Biochemist: The target is the anti-sigma factor antagonist from Actinoplanes: MSFLHEYEGRYPQDDLAPLVMAVRDVDAVVALAGEIDMDNAAQVRQFLDGVLQREQPRNLVIDMGEVTFLGSAGIHALLHCHTNADRLGSRLEIQHIRPQIQQVLEICGVTDMFHVSV

The starting antibody Fv, with heavy (HC) and light (LC) chains each numbered sequentially, is: VH: EVQLVESGGGLVQPGGSLRLSCAASGFTFSEYFDNWVRQAPGKGLEWVSYILSSTGLTYYADSVKGRFTISRDNAKNSLYLQMNSLRAEDTAVYYCARAYLYEVGRLVAMLFAYWGQGTLVTVSS VL: DIVMTQSPLSLPVTPGEPASISCRSSQSFVQSDGKPYVDWYLQKPGQSPQLLIYLNSKRASGVPDRFSGSGSGTDFTLKISRVEAEDVGVYYCMQKRGGMTFGQGTRLEIK

Backbone model:
Amino acid sequence: MSFLHEYEGRYPQDDLAPLVMAVRDVDAVVALAGEIDMDNAAQVRQFLDGVLQREQPRNLVIDMGEVTFLGSAGIHALLHCHTNADRLGSRLEIQHIRPQIQQVLEICGVTDMFHVSV
Amino acid sequence: EVQLVESGGGLVQPGGSLRLSCAASGFTFSEYFDNWVRQAPGKGLEWVSYILSSTGLTYYADSVKGRFTISRDNAKNSLYLQMNSLRAEDTAVYYCARAYLYEVGRLVAMLFAYWGQGTLVTVSS
Amino acid sequence: DIVMTQSPLSLPVTPGEPASISCRSSQSFVQSDGKPYVDWYLQKPGQSPQLLIYLNSKRASGVPDRFSGSGSGTDFTLKISRVEAEDVGVYYCMQKRGGMTFGQGTRLEIK
Repeated sequence: MSFLHEYEGRYPQDDLAPLVMAVRDVDAVVALAGEIDMDNAAQVRQFLDGVLQREQPRNLVIDMGEVTFLGSAGIHALLHCHTNADRLGSRLEIQHIRPQIQQVLEICGVTDMFHVSV
Repeated sequence: EVQLVESGGGLVQPGGSLRLSCAASGFTFSEYFDNWVRQAPGKGLEWVSYILSSTGLTYYADSVKGRFTISRDNAKNSLYLQMNSLRAEDTAVYYCARAYLYEVGRLVAMLFAYWGQGTLVTVSS
Repeated sequence: DIVMTQSPLSLPVTPGEPASISCRSSQSFVQSDGKPYVDWYLQKPGQSPQLLIYLNSKRASGVPDRFSGSGSGTDFTLKISRVEAEDVGVYYCMQKRGGMTFGQGTRLEIK
């Protein structure tokens, strides 16, 4: 019987891609760039929570056009953001997601949690 | 050793209600998706619902949405399925299954790695 | 909803011979340009399902190398190079896009 200890796909970190987070306008647009993994997922969660609390937007838009990697910790961070947005009455939308990153959400079966747009 | 044990199945009339339980033990991971998957007699597997352990986020199959409610008691490490307005087509063995997100290369997969033994629900007049 | 269609539904096999099970999705409703993936489960008689293959071709822990999988587009295949008596059971493919969808199952039997 299998355990999830078959974590054979962990990449070695041979590049350090900085994470960038920025609010782009008053409609609570957050731009993310770089790789989102276990080293920075807590910072992503904290940043998004802060935007939601401070801005209390009708819509929170996460622009992921420059995100090049999304690991399991990153997916969990986005799911936490979805839950917090829903609790606060905000709608969460993901924009400009690269095809490889979108595929990660699709393979995990969590795409329906997010409104994904081009 | 990890274990998932379902209980609460039985015979119920159409329109009735039933609550299933799944007790988990021996697991060490903190973030996971608990699922219900059912199998009608002589038929294949049908996914019913999941709940994310860390946030309580839920997702349901269309066939049960509005009638079934998945929940967890984290202190008891227990998963529940409240089934209301039961129909004959809800007759099935109900399995609980614990899934994790698993990194493989630059991909992430949700793998249903652990299954209970199932509990039978029969909806019949 | 994506329908996963398996063939054959019943597969009698002589021990030692190969077996091949097909799974086809009703549409490639992938919002990305990427390759679609399925997982395979085996339900042995009287048992709950167990993970066999994931991401089309990766074997779960403890699964013998006589099991292999492949797929592209809407077509996915599970192969057993030499069937053994312990391989008896029902094989399900599973897709997780827009919900979780299993195929109807392929019953492998020893003839």

Structural biologist: All structures and binding effects here are computed predictions, not measurements.

Biochemist: What does HC Leu101Gly do in CDR-H3?

Structural biologist: It is predicted to bind far worse than the starting design, which remains the incumbent. The leucine nestles against target Ser72, Ile75, His76 and Cys108. Glycine removes that side chain and may loosen the loop, but the mutant yields no reliable model of the complex.

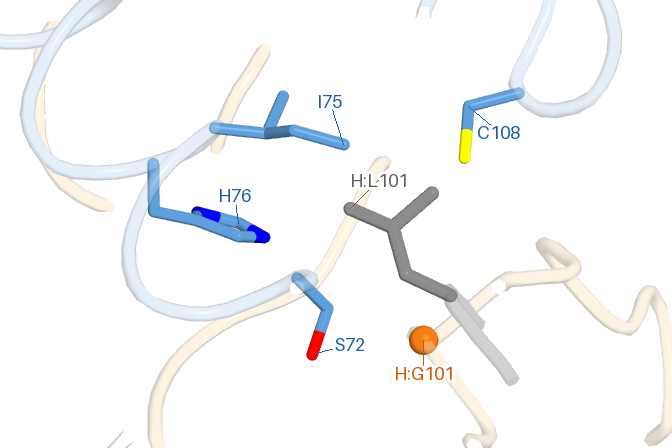
HC Leu101Gly beside target Ser72, Ile75, His76 and Cys108, with the old side chain gray, the new orange and target residues blue. Here and below, any dashes link polar atoms that lie close in one sampled model; the text follows the consensus of the predictions, so the two can differ.

Biochemist: What about HC Tyr50Leu in CDR-H2, with HC Val104Asn and HC Gly105Asn in CDR-H3?

Structural biologist: That mutant underperforms badly in silico. Originally, HC Tyr50 grazes target Gly109, Val110 and Met113, HC Gly105 grazes target Phe69, and HC Val104 has no lasting contact. The mutant cannot be placed with confidence, and those faint contacts don't explain the drop.

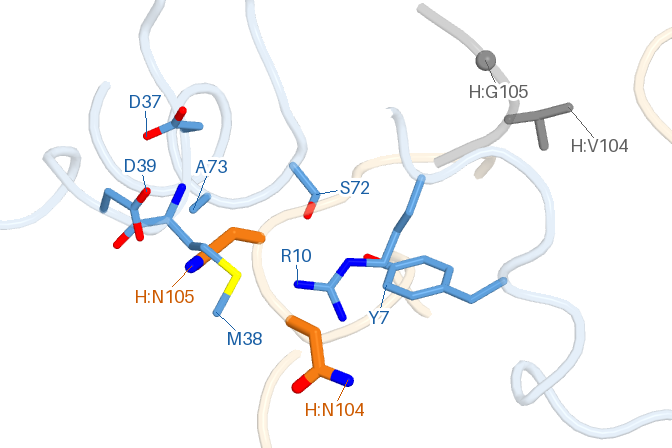
HC Gly105Asn and HC Val104Asn, overlaid on the earlier pose, with target Tyr7, Arg10, Asp37, Met38, Asp39, Ser72 and Ala73.

Biochemist: And HC Tyr50Asn with LC Asp33Gln and LC Met100Phe?

Structural biologist: Predicted affinity is lower. HC Asn50 loses the tyrosine's glancing contacts, while position 33 in CDR-L1 shifts from target Pro99 to Gln102 and Glu106. In CDR-L3, phenylalanine meets target Gly109 more fully than methionine. HC Leu107 also leaves target Ile107, but no single substitution can be blamed.

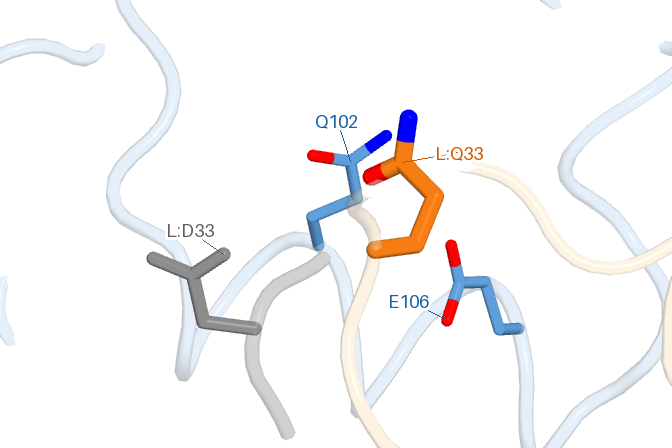
LC Asp33Gln with target Gln102 and Glu106, the old binder overlaid on the new pose.

Biochemist: How does HC Ser54Leu fare in CDR-H2?

Structural biologist: It underperforms the incumbent in silico. Neither side chain touches the target consistently, and HC Leu57 even gains contact with target Leu79, so the contacts leave this unexplained.

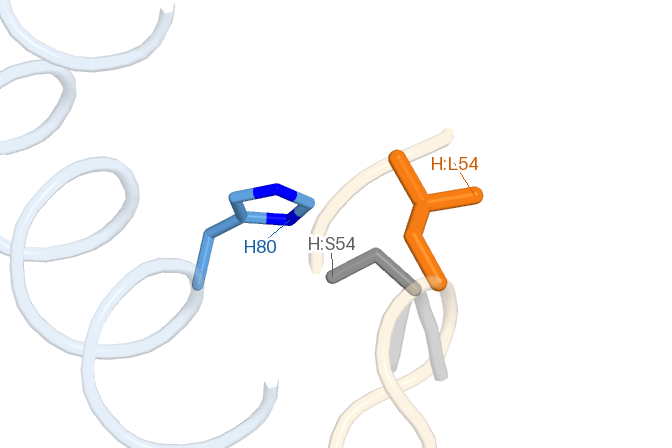
HC Ser54Leu near target His80.

Biochemist: What about HC Leu52His, in the same loop?

Structural biologist: It is predicted to bind better and becomes the incumbent. Histidine retains the packing against target Leu79 and adds a hydrogen bond to His76, suggesting that a polar ring suits this mixed surface. HC Thr55 and HC Leu57 also reach target Leu79, the latter touching His82 too. These gains apparently outweigh losing HC Thr55's hydrogen bond to target Thr83 and HC Leu107's contact with target Ile107.

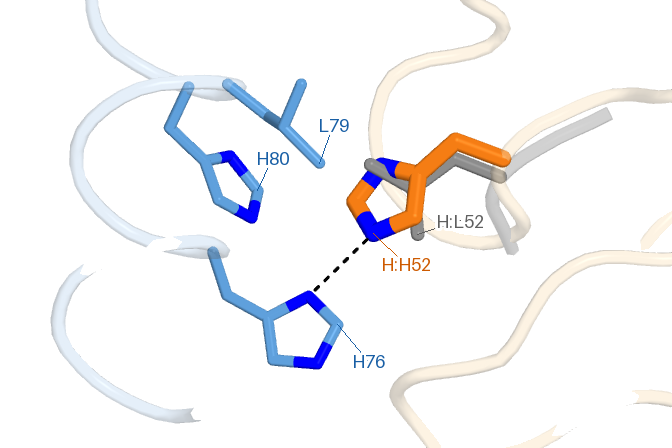
HC Leu52His with target His76, Leu79 and His80.

Biochemist: On that background, what do LC Lys35Arg, LC Pro36Leu and LC Arg97Leu do?

Structural biologist: Together they lower predicted affinity. In CDR-L1, position 35 keeps its backbone hydrogen bond to target Gln103, while position 36 stops brushing that residue. In CDR-L3, Leu97 lies against target Glu106 and Ile107 but cannot make arginine's salt bridge to Glu106. That is a plausible cost, though not isolated here.

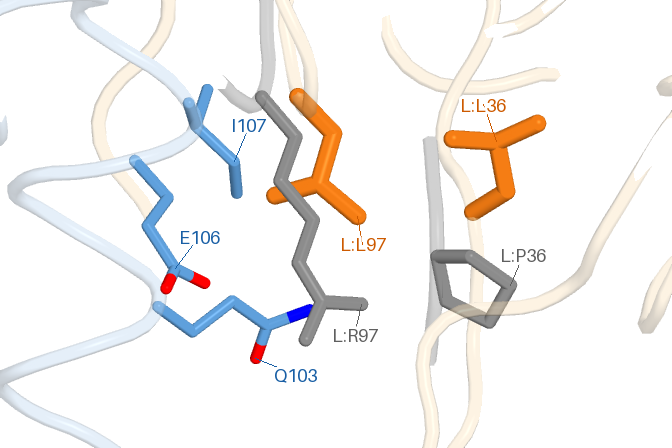
LC Arg97Leu and LC Pro36Leu with target Gln103, Glu106 and Ile107.

Biochemist: And HC Thr55Asn in CDR-H2?

Structural biologist: This mutant is predicted to bind worse. Threonine rests against target Leu79, His80 and Thr83. Asparagine keeps the His80 and Thr83 contacts but trades packing on Leu79 for a hydrogen bond to its backbone. HC His52 loses that leucine too, so poorer nonpolar coverage may be responsible.

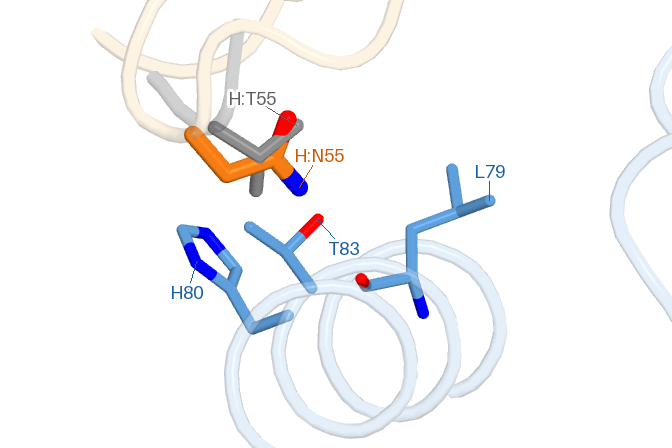
HC Thr55Asn with target Leu79, His80 and Thr83.

Biochemist: What happens with HC Leu57Trp and HC Tyr59Arg in CDR-H2, plus LC Leu55Asp in CDR-L2?

Structural biologist: The combination underperforms in silico. HC Leu57 touches target Leu79, His82 and Met113, whereas tryptophan keeps only Met113. HC Arg59 hydrogen-bonds to the target's Gly109 backbone, replacing tyrosine's bond to Asp112, and LC Asp55 loses a marginal contact with target Ile107. HC Phe33 also separates from target Leu79 and Val110, so lost hydrophobic packing may contribute.

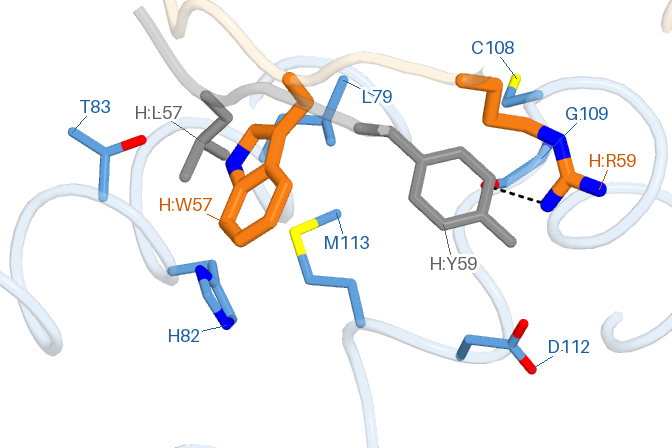
HC Leu57Trp and HC Tyr59Arg with target Leu79, His82, Thr83, Cys108, Gly109, Asp112 and Met113.

Biochemist: What about HC Glu103Asp in CDR-H3?

Structural biologist: It outperforms the incumbent in silico and is carried forward alongside HC His52. Aspartate gives up contact with target Gly71 but keeps hydrogen bonding to Ser72's backbone and side chain, while LC Lys96 gains contact with target Cys108. Perhaps the shorter acid sacrifices less flexibility to make the same bonds.

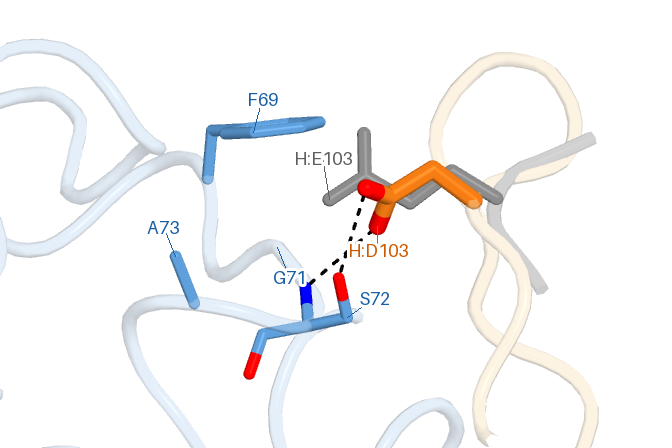
HC Glu103Asp with target Phe69, Gly71, Ser72 and Ala73.

Biochemist: And HC Tyr59Arg with HC Gly105Asn and LC Gly34Val?

Structural biologist: Predicted affinity is higher, and all three join the incumbent. HC Arg59 replaces tyrosine's hydrogen bond to target Asp112 with a salt bridge and also bonds to the Gly109 backbone. In CDR-L1, valine covers target Pro99 and Gln103, where glycine only skims Gln103. HC Asn105 loses glycine's faint touch on target Phe69, and HC Tyr50 moves its hydrogen bond from the target's Gly109 backbone to that of Cys108.

Charge pairing and added packing could both help, but the credit cannot be divided. Both HC substitutions also appear in earlier losing mutants, where the arginine lacks this salt bridge.

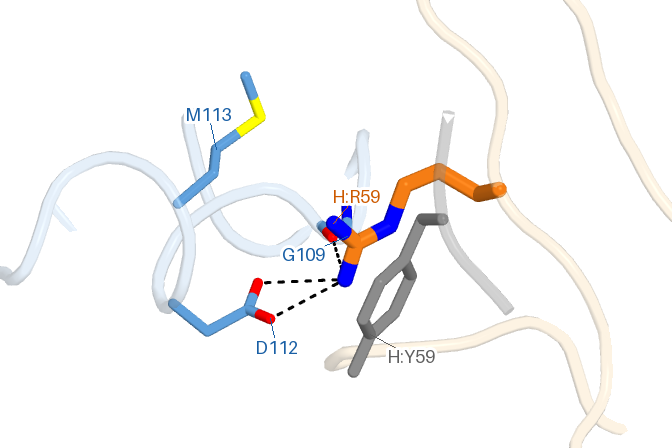
HC Tyr59Arg with target Gly109, Asp112 and Met113.

Biochemist: How does HC Thr55Asn behave in this background?

Structural biologist: It is predicted to bind far worse. Asparagine again bonds to the target's Leu79 backbone and touches Thr83, but threonine's packing against both Leu79 and His80 disappears. LC Lys96 and LC Arg97 also lose packing against target Ile107 and Glu106, respectively. The hydrogen bond again seems a poor trade.

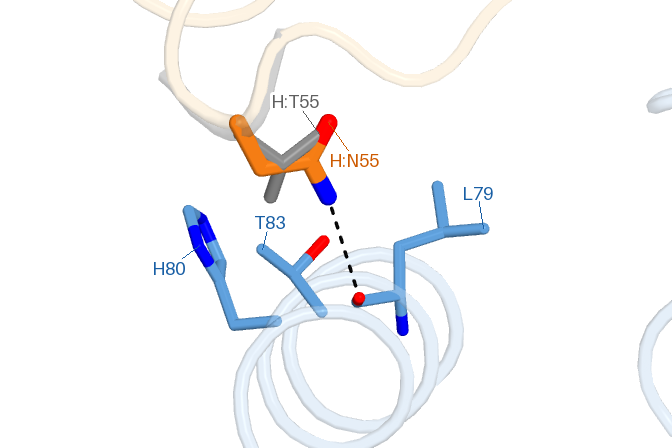
HC Thr55Asn beside target Leu79, His80 and Thr83.

Biochemist: What does HC Phe33Lys do in CDR-H1?

Structural biologist: Predicted affinity is much lower. The ring sits against target His76 and Leu79, whereas lysine merely skims Ile107 and Cys108. Hydrogen bonds from HC Glu31, HC Tyr50 and HC His52 vanish too. The ring probably supports its neighbors in a way that a flexible, charged chain cannot.

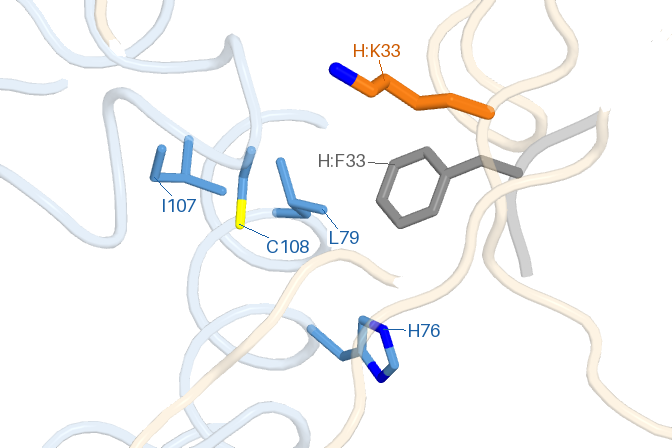
HC Phe33Lys with target His76, Leu79, Ile107 and Cys108.

Biochemist: And nearby HC Ser30Asp?

Structural biologist: Predicted affinity is essentially unchanged, so the incumbent stays. Neither residue makes a persistent target contact, which fits that indifference.

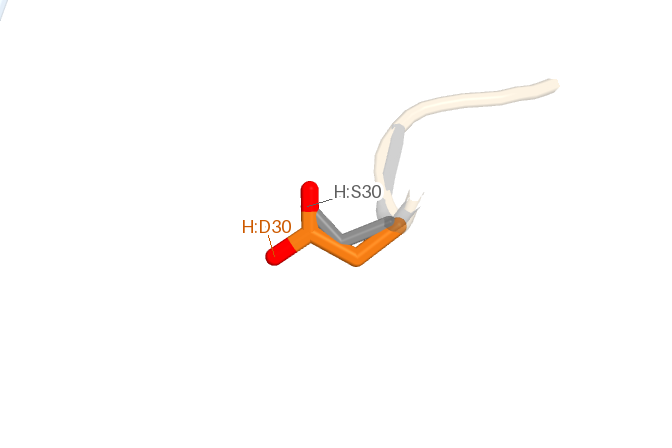
HC Ser30Asp, with no target residue close enough to draw.

Biochemist: What about HC Tyr50Trp?

Structural biologist: It roughly matches the incumbent in silico and is not kept. Tyrosine contacts target Cys108 and hydrogen-bonds to its backbone, while tryptophan only brushes Val110. HC Leu57 gains contact with target Leu79, which may compensate, or the bond may contribute little.

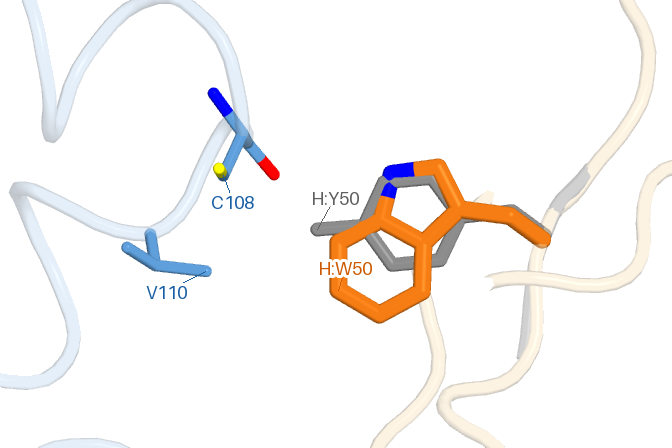
HC Tyr50Trp with target Cys108 and Val110, the old binder overlaid on the new pose.

Biochemist: Which design is best overall?

Structural biologist: The one carrying HC Leu52His, HC Tyr59Arg, HC Glu103Asp, HC Gly105Asn and LC Gly34Val. Its interface is confidently modelled, and it is predicted to bind far better than the start: VH: EVQLVESGGGLVQPGGSLRLSCAASGFTFSEYFDNWVRQAPGKGLEWVSYIHSSTGLTRYADSVKGRFTISRDNAKNSLYLQMNSLRAEDTAVYYCARAYLYDVNRLVAMLFAYWGQGTLVTVSS VL: DIVMTQSPLSLPVTPGEPASISCRSSQSFVQSDVKPYVDWYLQKPGQSPQLLIYLNSKRASGVPDRFSGSGSGTDFTLKISRVEAEDVGVYYCMQKRGGMTFGQGTRLEIK

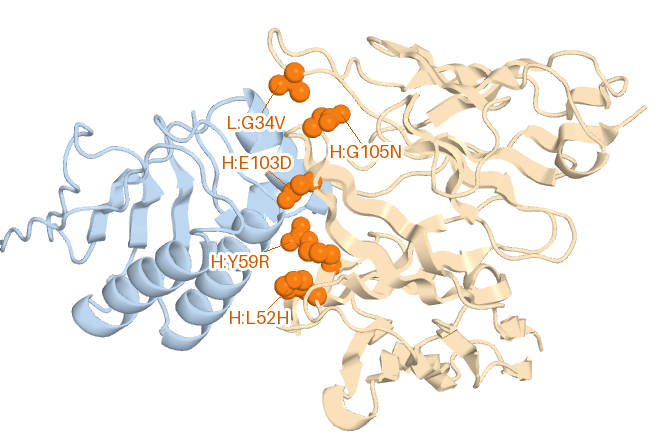
The whole final complex, with the target pale blue, the binder pale orange and side chains that differ from the start as orange spheres.

Biochemist: So what does this target want from a binder?

Structural biologist: The predictions favor hydrophobic packing along the target's Ser72 to His80 stretch, from HC Leu101 and aromatic HC Phe33, with compact HC Thr55 alongside. They prefer a hydrogen-bonding ring at HC 52, facing target His76, and a short acid at HC 103, facing target Ser72. More tentatively, since the evidence comes from combinations, they favor arginines at HC 59 and LC 97 opposite target Asp112 and Glu106, and a small hydrophobe at LC 34.

They disfavor glycine at HC 101, lysine at HC 33, leucine at HC 54 and asparagine at HC 55, where gaining a hydrogen bond costs packing against target Leu79.